The target was an antitoxin from Rhizobiaceae, with this sequence: MDTVFFSKARAELAGLLDKVNEDASAVEIVRRDKPSAVLMSKEEYESMVETLHLLSSPANASRLLKAKQAIEAGRFSPRHLPDLDDA

The starting minibinder had this sequence: ELDKLKKLKKKLKKVKKKLNKKDGKDLIKKYKKIKKYLKYGKKAYAFYKKAEKNSIDQRIYAVILNLYILKAKKILRKLKKQIKKAKKKQ

A model of the two together, with the target as the first chain:
């Protein structure tokens, strides 16, 4: 994760906002003797929150993993996953 | 979401033009990984479109799609940076 000191982040905020949205890269903003913070795109943040919400249910977590495995496997025997292109 | 996949595919095409067999194994590996994640994203999007609106399945496929988009974006950033470095050494 890239690290930027507060004064540079303040001076270059617009460029940092563009960077985190374009590159999906979070930036740590460091301050002297104060807690640091992370700048990230709203899209990445919302995706993380939704993922955590889904994982809070064991049934949903299992469905998420199975769906991901089926997409990555392609040919490895998903028993019956929704492939809805054939509607 | 489909627009994000299309934008990434377009950016990958531009990067491919700057890439050749002599640029090294690592650069080619990154290119191929981005291409793989875009393929997985396209499949996730197809499932997302067919899922019942506002269903748990729709949310699951949206999460999977977004994860692949983010993975592809992160590798593409690294690949662009490495190509720029390689061109400077020439």
């Amino acid at each position: 994760m890239d690290t930027v000191f507060f004064s540079k982040a303040r001076a270059e905020l617009a460029g940092l906002l563009d960077k985190v949205n374009e590159d999906a890269s979070a930036v740590e903003i460091v301050r002297r003797d104060k807690p640091s913070a992370v700048l990230m795109s709203k899209e990445e943040y919302e995706s993380m929150v939704e993922t955590l919400h889904l994982l809070s249910s064991p049934a949903n977590a299992s469905r998420l993993l199975k769906a991901k495995q089926a997409i990555e496997a392609g040919r490895f025997s998903p028993r019956h996953l929704p492939d809805l292109d054939d509607a | 979401e489909l627009d994000k996949l299309k934008k990434l595919k377009k950016k990958l095409k531009k990067v491919k033009k700057k890439l050749n067999k002599k640029d090294g194994k690592d650069l080619i590996k990154k290119y191929k990984k981005i291409k793989k994640y875009l393929k997985y994203g396209k499949k996730a999007y197809a499932f997302y479109k067919k899922a019942e609106k506002n269903s748990i399945d729709q949310r699951i496929y949206a999460v999977i799609l977004n994860l692949y988009i983010l993975k592809a974006k992160k590798i593409l950033r690294k690949l662009k940076k490495q190509i720029k470095k390689a061109k400077k050494k020439q």

Every structure and binding outcome described here was predicted from modelled complexes, and none was measured.

In the first trial, A51V/R77Y left the predicted affinity about unaltered. Binder position 51, in a loop, had no lasting contact with the target either way. On the binder's third helix, R77 had rested against target D23 and S25, and tyrosine kept only D23. The starting design remained the template, the best design so far and the basis for the next trial.

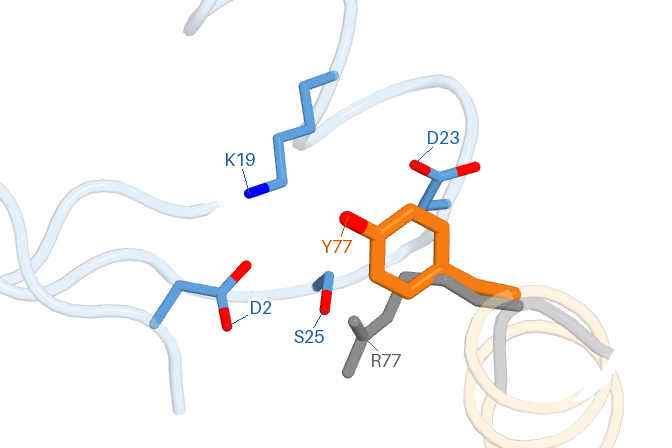
R77Y is shown with the old side chain in gray, the new one in orange, and target D2, K19, D23 and S25 in blue. Here and below, any dashes link polar atoms that lie close in one sampled model; only those that persist from model to model count as bonds in the text.

With L70A/K80E, the design roughly matched the template in predicted binding. Shortening binder L70 gave up its packing against target E44 and left a glancing contact with target A24, while binder position 80 stayed unengaged. The leucine seemed to contribute little, and neither substitution was kept.

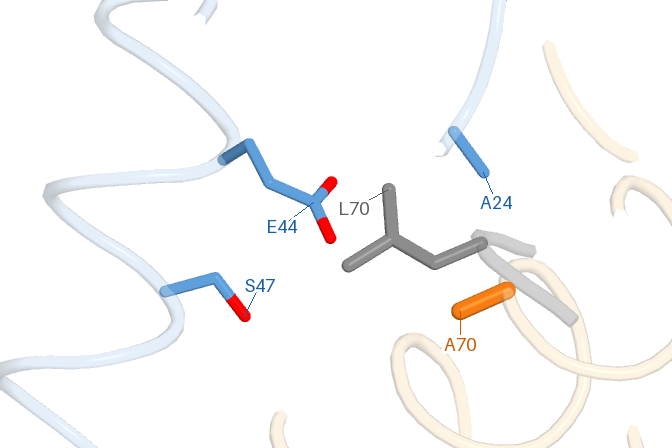
L70A is shown beside target A24, E44 and S47.

The computed effect of D57E/K73R on binding was about neutral. The longer glutamate lost binder D57's salt bridge to target R63, and arginine at 73 traded a bridge to target E43 for packing against target D23. New bridges from binder R77 and K81 to target D2 may have compensated. The template stood.

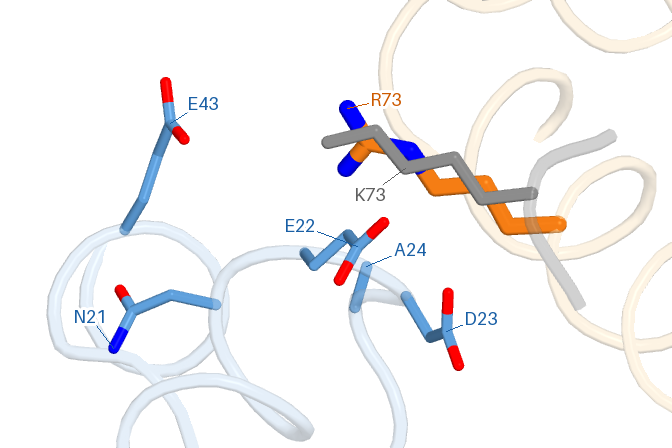
K73R is shown with target N21, E22, D23, A24 and E43.

For L70F/K74R, the predicted binding outlook was positive. Where binder L70 had reached only target E44, the broader phenylalanine lay across A24, E43, E44 and S47. Even charged residues have carbon stems on which a ring can rest. A turn along the third helix, binder K74 had leaned on target A24, whereas arginine hydrogen-bonded to that residue's backbone and formed a salt bridge with target E44. Either substitution could have explained the gain, and both entered the template.

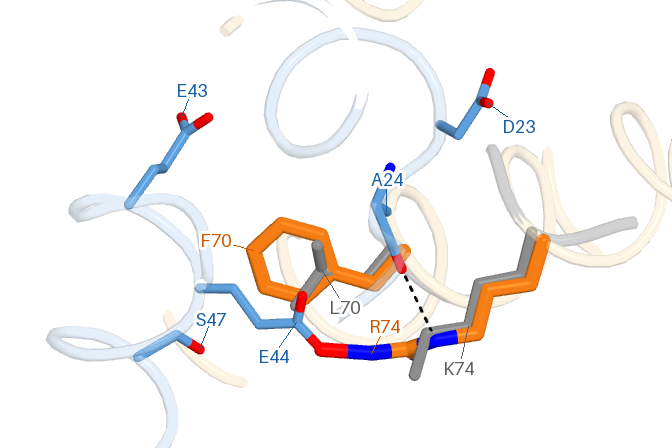
L70F/K74R is shown against target D23, A24, E43, E44 and S47.

Variant F47K/N66R behaved as a weaker binder in the predictions and was dropped. On the binder's second helix, lysine lost the hydrophobic contact F47 had made with target I71. Arginine at 66 gained a hydrogen bond to target S47, but neighboring binder F70 came away from target A24 and E44, so the new bond may have come at the expense of packing.

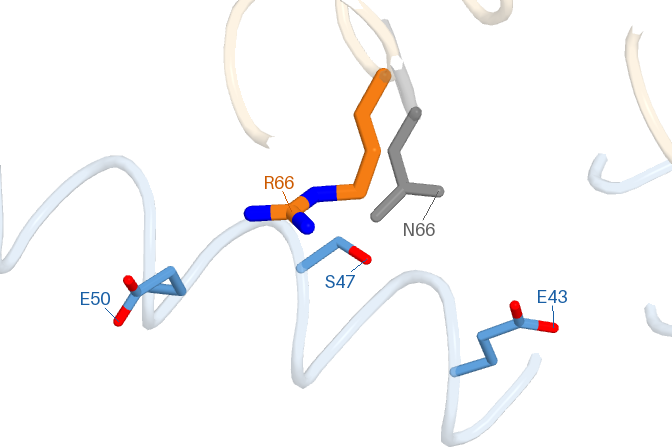
N66R is shown near target E43, S47 and E50.

Predicted affinity for I60D/Y61F was severely compromised. Binder I60 had packed against target R63 and L64, and aspartate formed a salt bridge with the former while placing a charge against the nonpolar latter. Phenylalanine at 61 kept target I71 but lost A67 and L81. The binder shifted, and its D57 and R59 lost their salt bridges. One new ion pair apparently could not repay those losses.

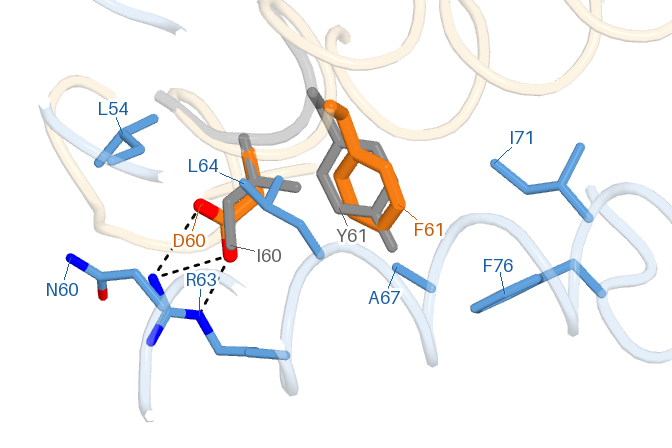
I60D/Y61F is shown with target L54, R63, L64, A67 and I71.

The K11N/I64L design outperformed the template in modelled binding and replaced it. Asparagine removed the salt bridge from binder K11, on the first helix, to target E22. Leucine at binder position 64 kept target L64, A67 and K68 but released I71, which binder Y68 picked up. The hydrophobic side chains may have fitted together better, though the contacts gave no clear explanation.

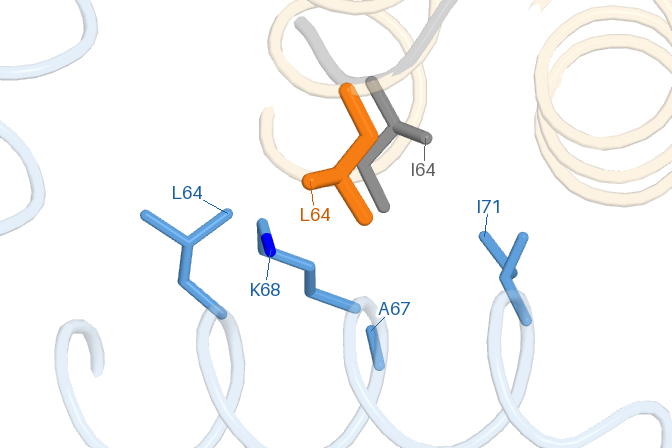
Binder I64L is shown among target L64, A67, K68 and I71.

The predicted effect of K50D/F70L was unfavorable for binding. Binder K50 had only grazed target P78 and R79, and aspartate made no lasting contact. Leucine at 70 kept target A24 but lost E43, E44 and S47, and binder R74 lost its hydrogen bond to the target backbone. This suggested that the ring both covered the patch and helped position the arginine.

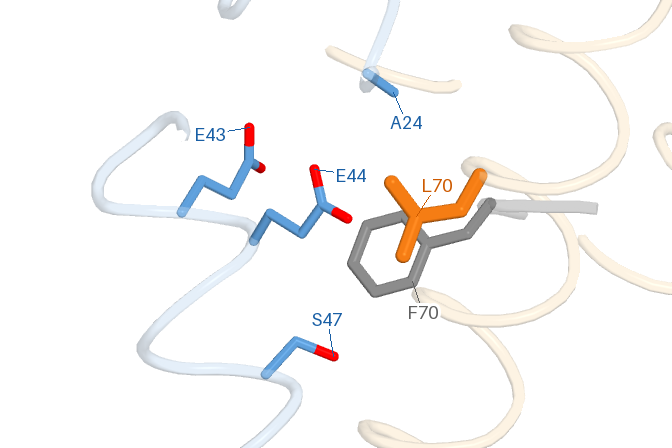
F70L is shown against target A24, E43, E44 and S47.

For K42S/A46G, the computed binding outlook was about neutral. Both sites lay on the binder's second helix, where K42 had no regular partner and A46 merely brushed target P78. Neither replacement engaged the target, and the template stayed as it was.

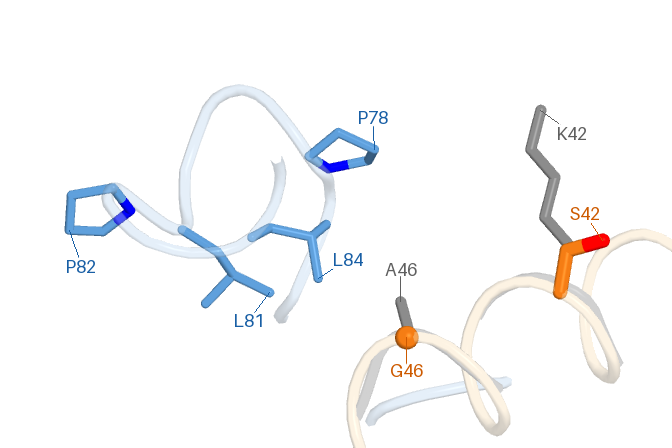
K42S/A46G is shown with target P78, L81, P82 and L84.

Variant F47N/R77A was predicted to be an improved binder. By then, binder F47 had no persistent target contact, and asparagine had none either. Binder R77 had formed salt bridges with target D2 and D23 but also sat near the positive target K19, whereas alanine simply rested against D23. Relief of that repulsion may have helped, as may the removal of an idle hydrophobic ring. Both substitutions were carried forward.

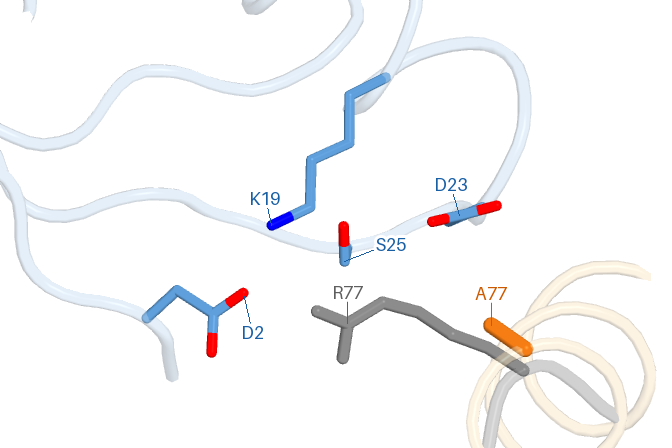
R77A is shown beside target D2, K19, D23 and S25.

Predicted affinity fell with K4E/A44Q. Reversing the charge of binder K4 turned a salt bridge with target E43 into a meeting of like charges. Glutamine at 44 pressed against target I71, which alanine had only skimmed, while the binder shifted and its Y61 lost target A67 and I71. Repulsion and crowding were both plausible causes.

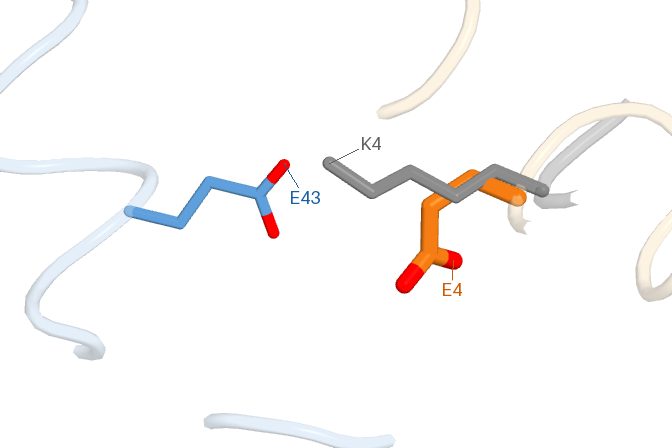
K4E is shown with target E43.

The K43E/A46G design came out about level with the template in computed binding and was not kept. Binder K43 had hydrogen-bonded to the backbone of target I71. Glutamate lost that bond but still lay against I71 and reached target H80, while glycine at 46 just grazed target L81. The hydrogen bond therefore looked dispensable.

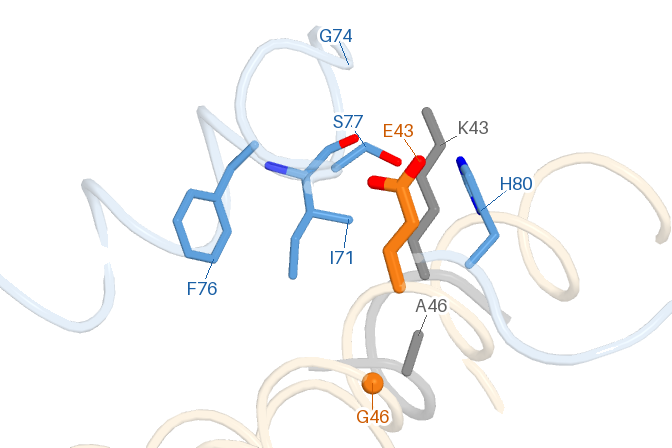
K43E/A46G is shown near target I71, G74, F76, S77 and H80.

The modelled effect of A44Y/N66H was strongly unfavorable for binding. Histidine at 66 hardly met the target, like the asparagine before it. Tyrosine at 44 packed against target I71 and E72 and hydrogen-bonded to the latter, but binder Y40 lost target I71, and binder Y61 and L64 lost target A67. As with glutamine, a larger residue at 44 appeared to displace its neighbors.

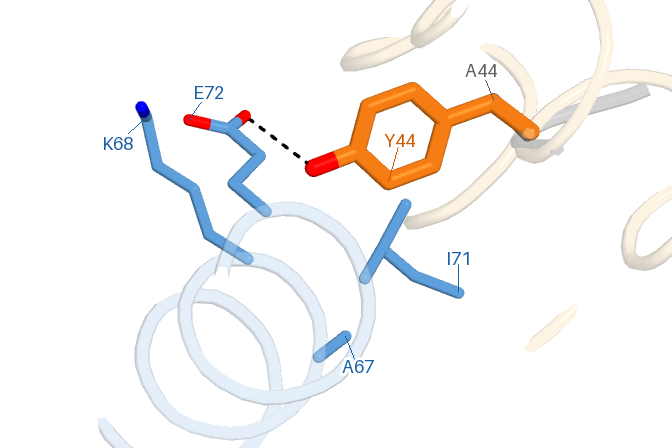
A44Y is shown with target A67, K68, I71 and E72.

The predicted binding outlook for K42S/K50D was roughly neutral, and the template held. Neither binder lysine had a regular target partner. Serine now met target L84, and aspartate brushed target P78 and R79. Tolerance of K50D here pointed to F70L as the likelier cause of the loss when those two were paired.

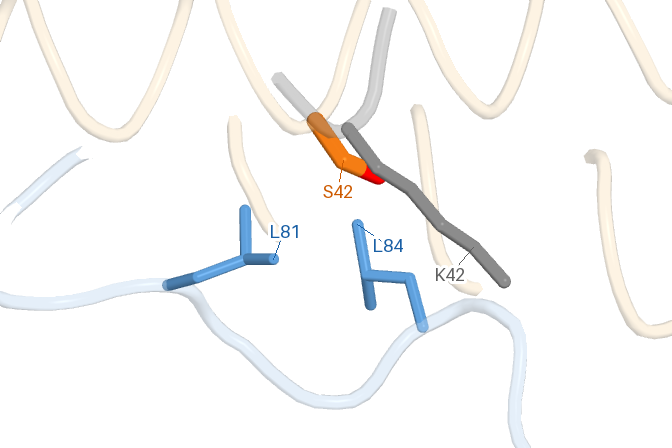
K42S is shown beside target L81 and L84.

Variant K73H/R74Y behaved as a much poorer binder in the models. Histidine at 73 kept target A24 and added D23. Tyrosine at 74, however, found no lasting contact, giving up arginine's hydrogen bond to the target A24 backbone and its salt bridge to target E44. The binder moved, and its F70 lost target E43 and S47, again suggesting that F70 and R74 supported each other.

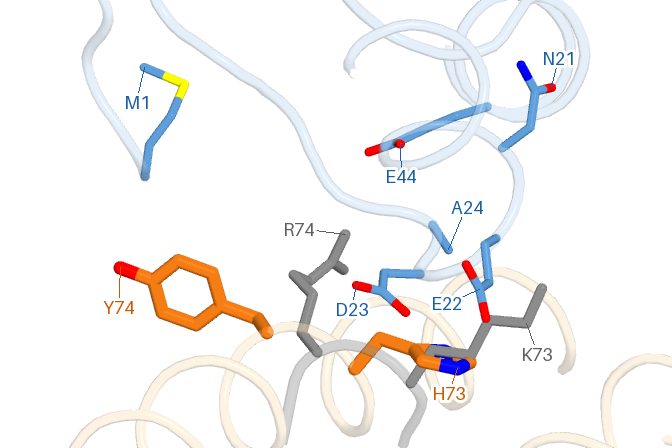
K73H/R74Y is shown with target N21, E22, D23, A24 and E44.

Computed affinity dropped sharply with Y40P/I60L. Leucine at 60 touched the same target residues as isoleucine, namely L54, R63 and L64. Binder Y40 had covered target I71 and E72, whereas proline scarcely reached I71. Proline also lacks the backbone hydrogen-bond donor a helix uses and may have disturbed the second helix, though a poorer fit at 60 could not be excluded.

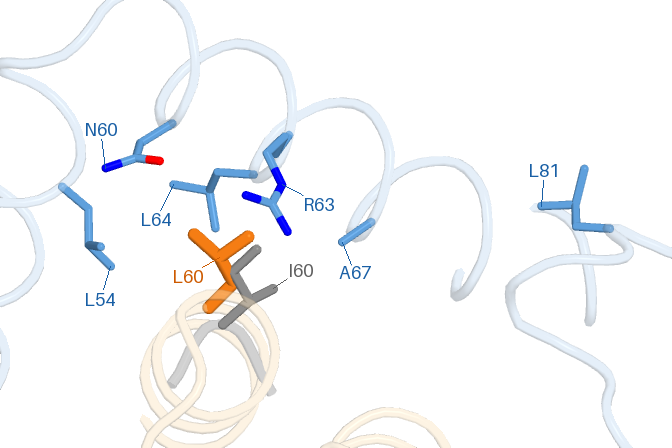
I60L is shown among target L54, N60, R63, L64 and A67.

The F70R/R74H design underperformed the template in predicted binding. Arginine at 70 kept target A24 and E44 but lost E43 and S47, and it formed no salt bridge despite the acidic surroundings. The shorter histidine at 74 lost the hydrogen bond and salt bridge, merely brushing target D23. Moving the positive charge by one helical turn apparently could not replace the original pairing.

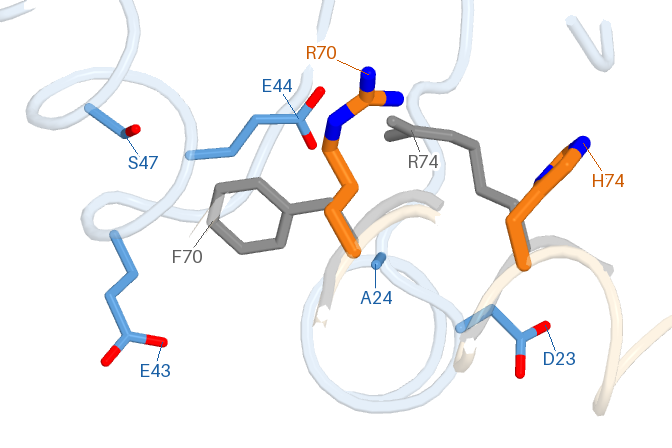
F70R/R74H is shown against target D23, A24, E43, E44 and S47.

The expected effect of D57K/V63I was very unfavorable for binding. Lysine removed binder D57's salt bridge to target R63, and isoleucine at binder position 63 exchanged target E50 for target L64. The binder shifted, and its F70 lost target E43 and S47. Since D57E had lost the same bridge without a clear penalty, the reversed charge or the extra bulk seemed a likelier cause than the missing bridge alone.

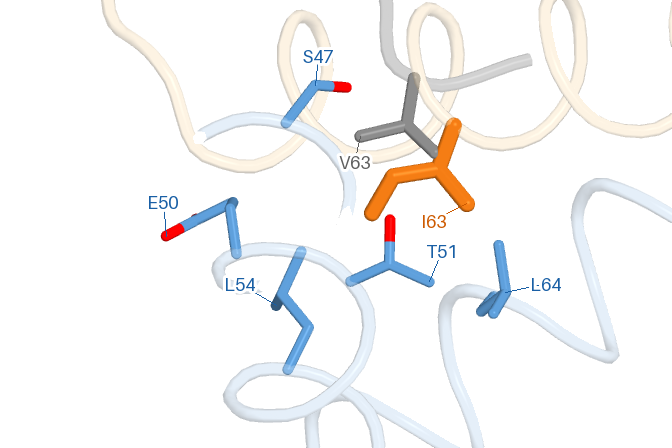
V63I is shown with target S47, E50, T51, L54 and L64.

Predicted affinity for A44N/L64M was greatly reduced. Asparagine at 44, like alanine, only skimmed target I71. Methionine at binder position 64 kept leucine's partners and added target I71, but binder Y61 lost target A67 and I71, and binder Y68 lost its packing against target E72. The longer side chain may have intruded on both tyrosines, although its effect was not isolated.

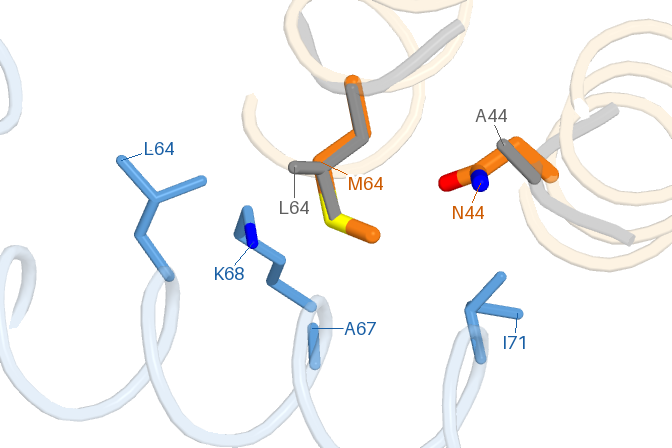
Binder A44N/L64M is shown with target L64, A67, K68 and I71.

The best design overall carried K11N/F47N/I64L/L70F/K74R/R77A and was predicted to bind far better than the start, with a confidently modelled interface. Its sequence was: ELDKLKKLKKNLKKVKKKLNKKDGKDLIKKYKKIKKYLKYGKKAYANYKKAEKNSIDQRIYAVLLNLYIFKAKRILAKLKKQIKKAKKKQ

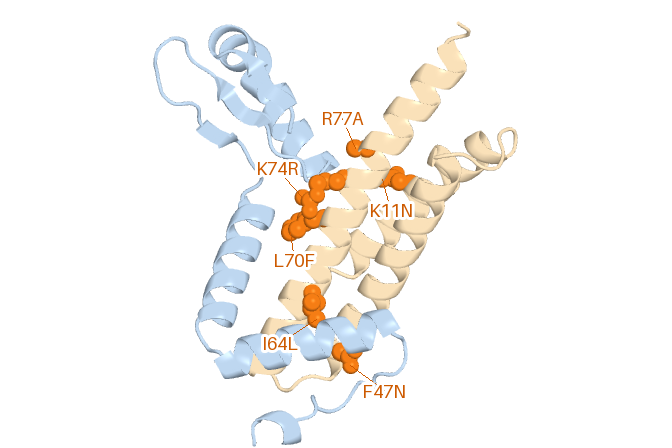
The final complex is shown with the target in pale blue, the binder in pale orange, and side chains that differ from the start as orange spheres.

Against this target, the predictions favored an interface carried mainly by the binder's third helix. Aliphatic side chains at binder I60, V63 and L64 covered the surface around target L54, L64 and A67, while binder tyrosines Y61 and Y68, with Y40 from the second helix, gathered around target I71. At the patch around target A24 and E44, the models preferred an aromatic ring at binder position 70 together with arginine at 74. Complementary charges bordered this packing, with binder K4, K7 and R59 facing target E43, E22 and E50, and binder D57 facing target R63. Alanine suited binder positions 44 and 77, while 42, 43, 46 and 50 tolerated the changes tried.

Because substitutions came in pairs, what to avoid remained an inference. The predictions disfavored designs with reversed charges at binder positions 4 or 57, a charge at 60, proline at 40, larger residues at 44, 63 or 66, methionine at 64, or the loss of F70 or R74. Above all, they favored side chains that fitted without costing their neighbors contact with the target.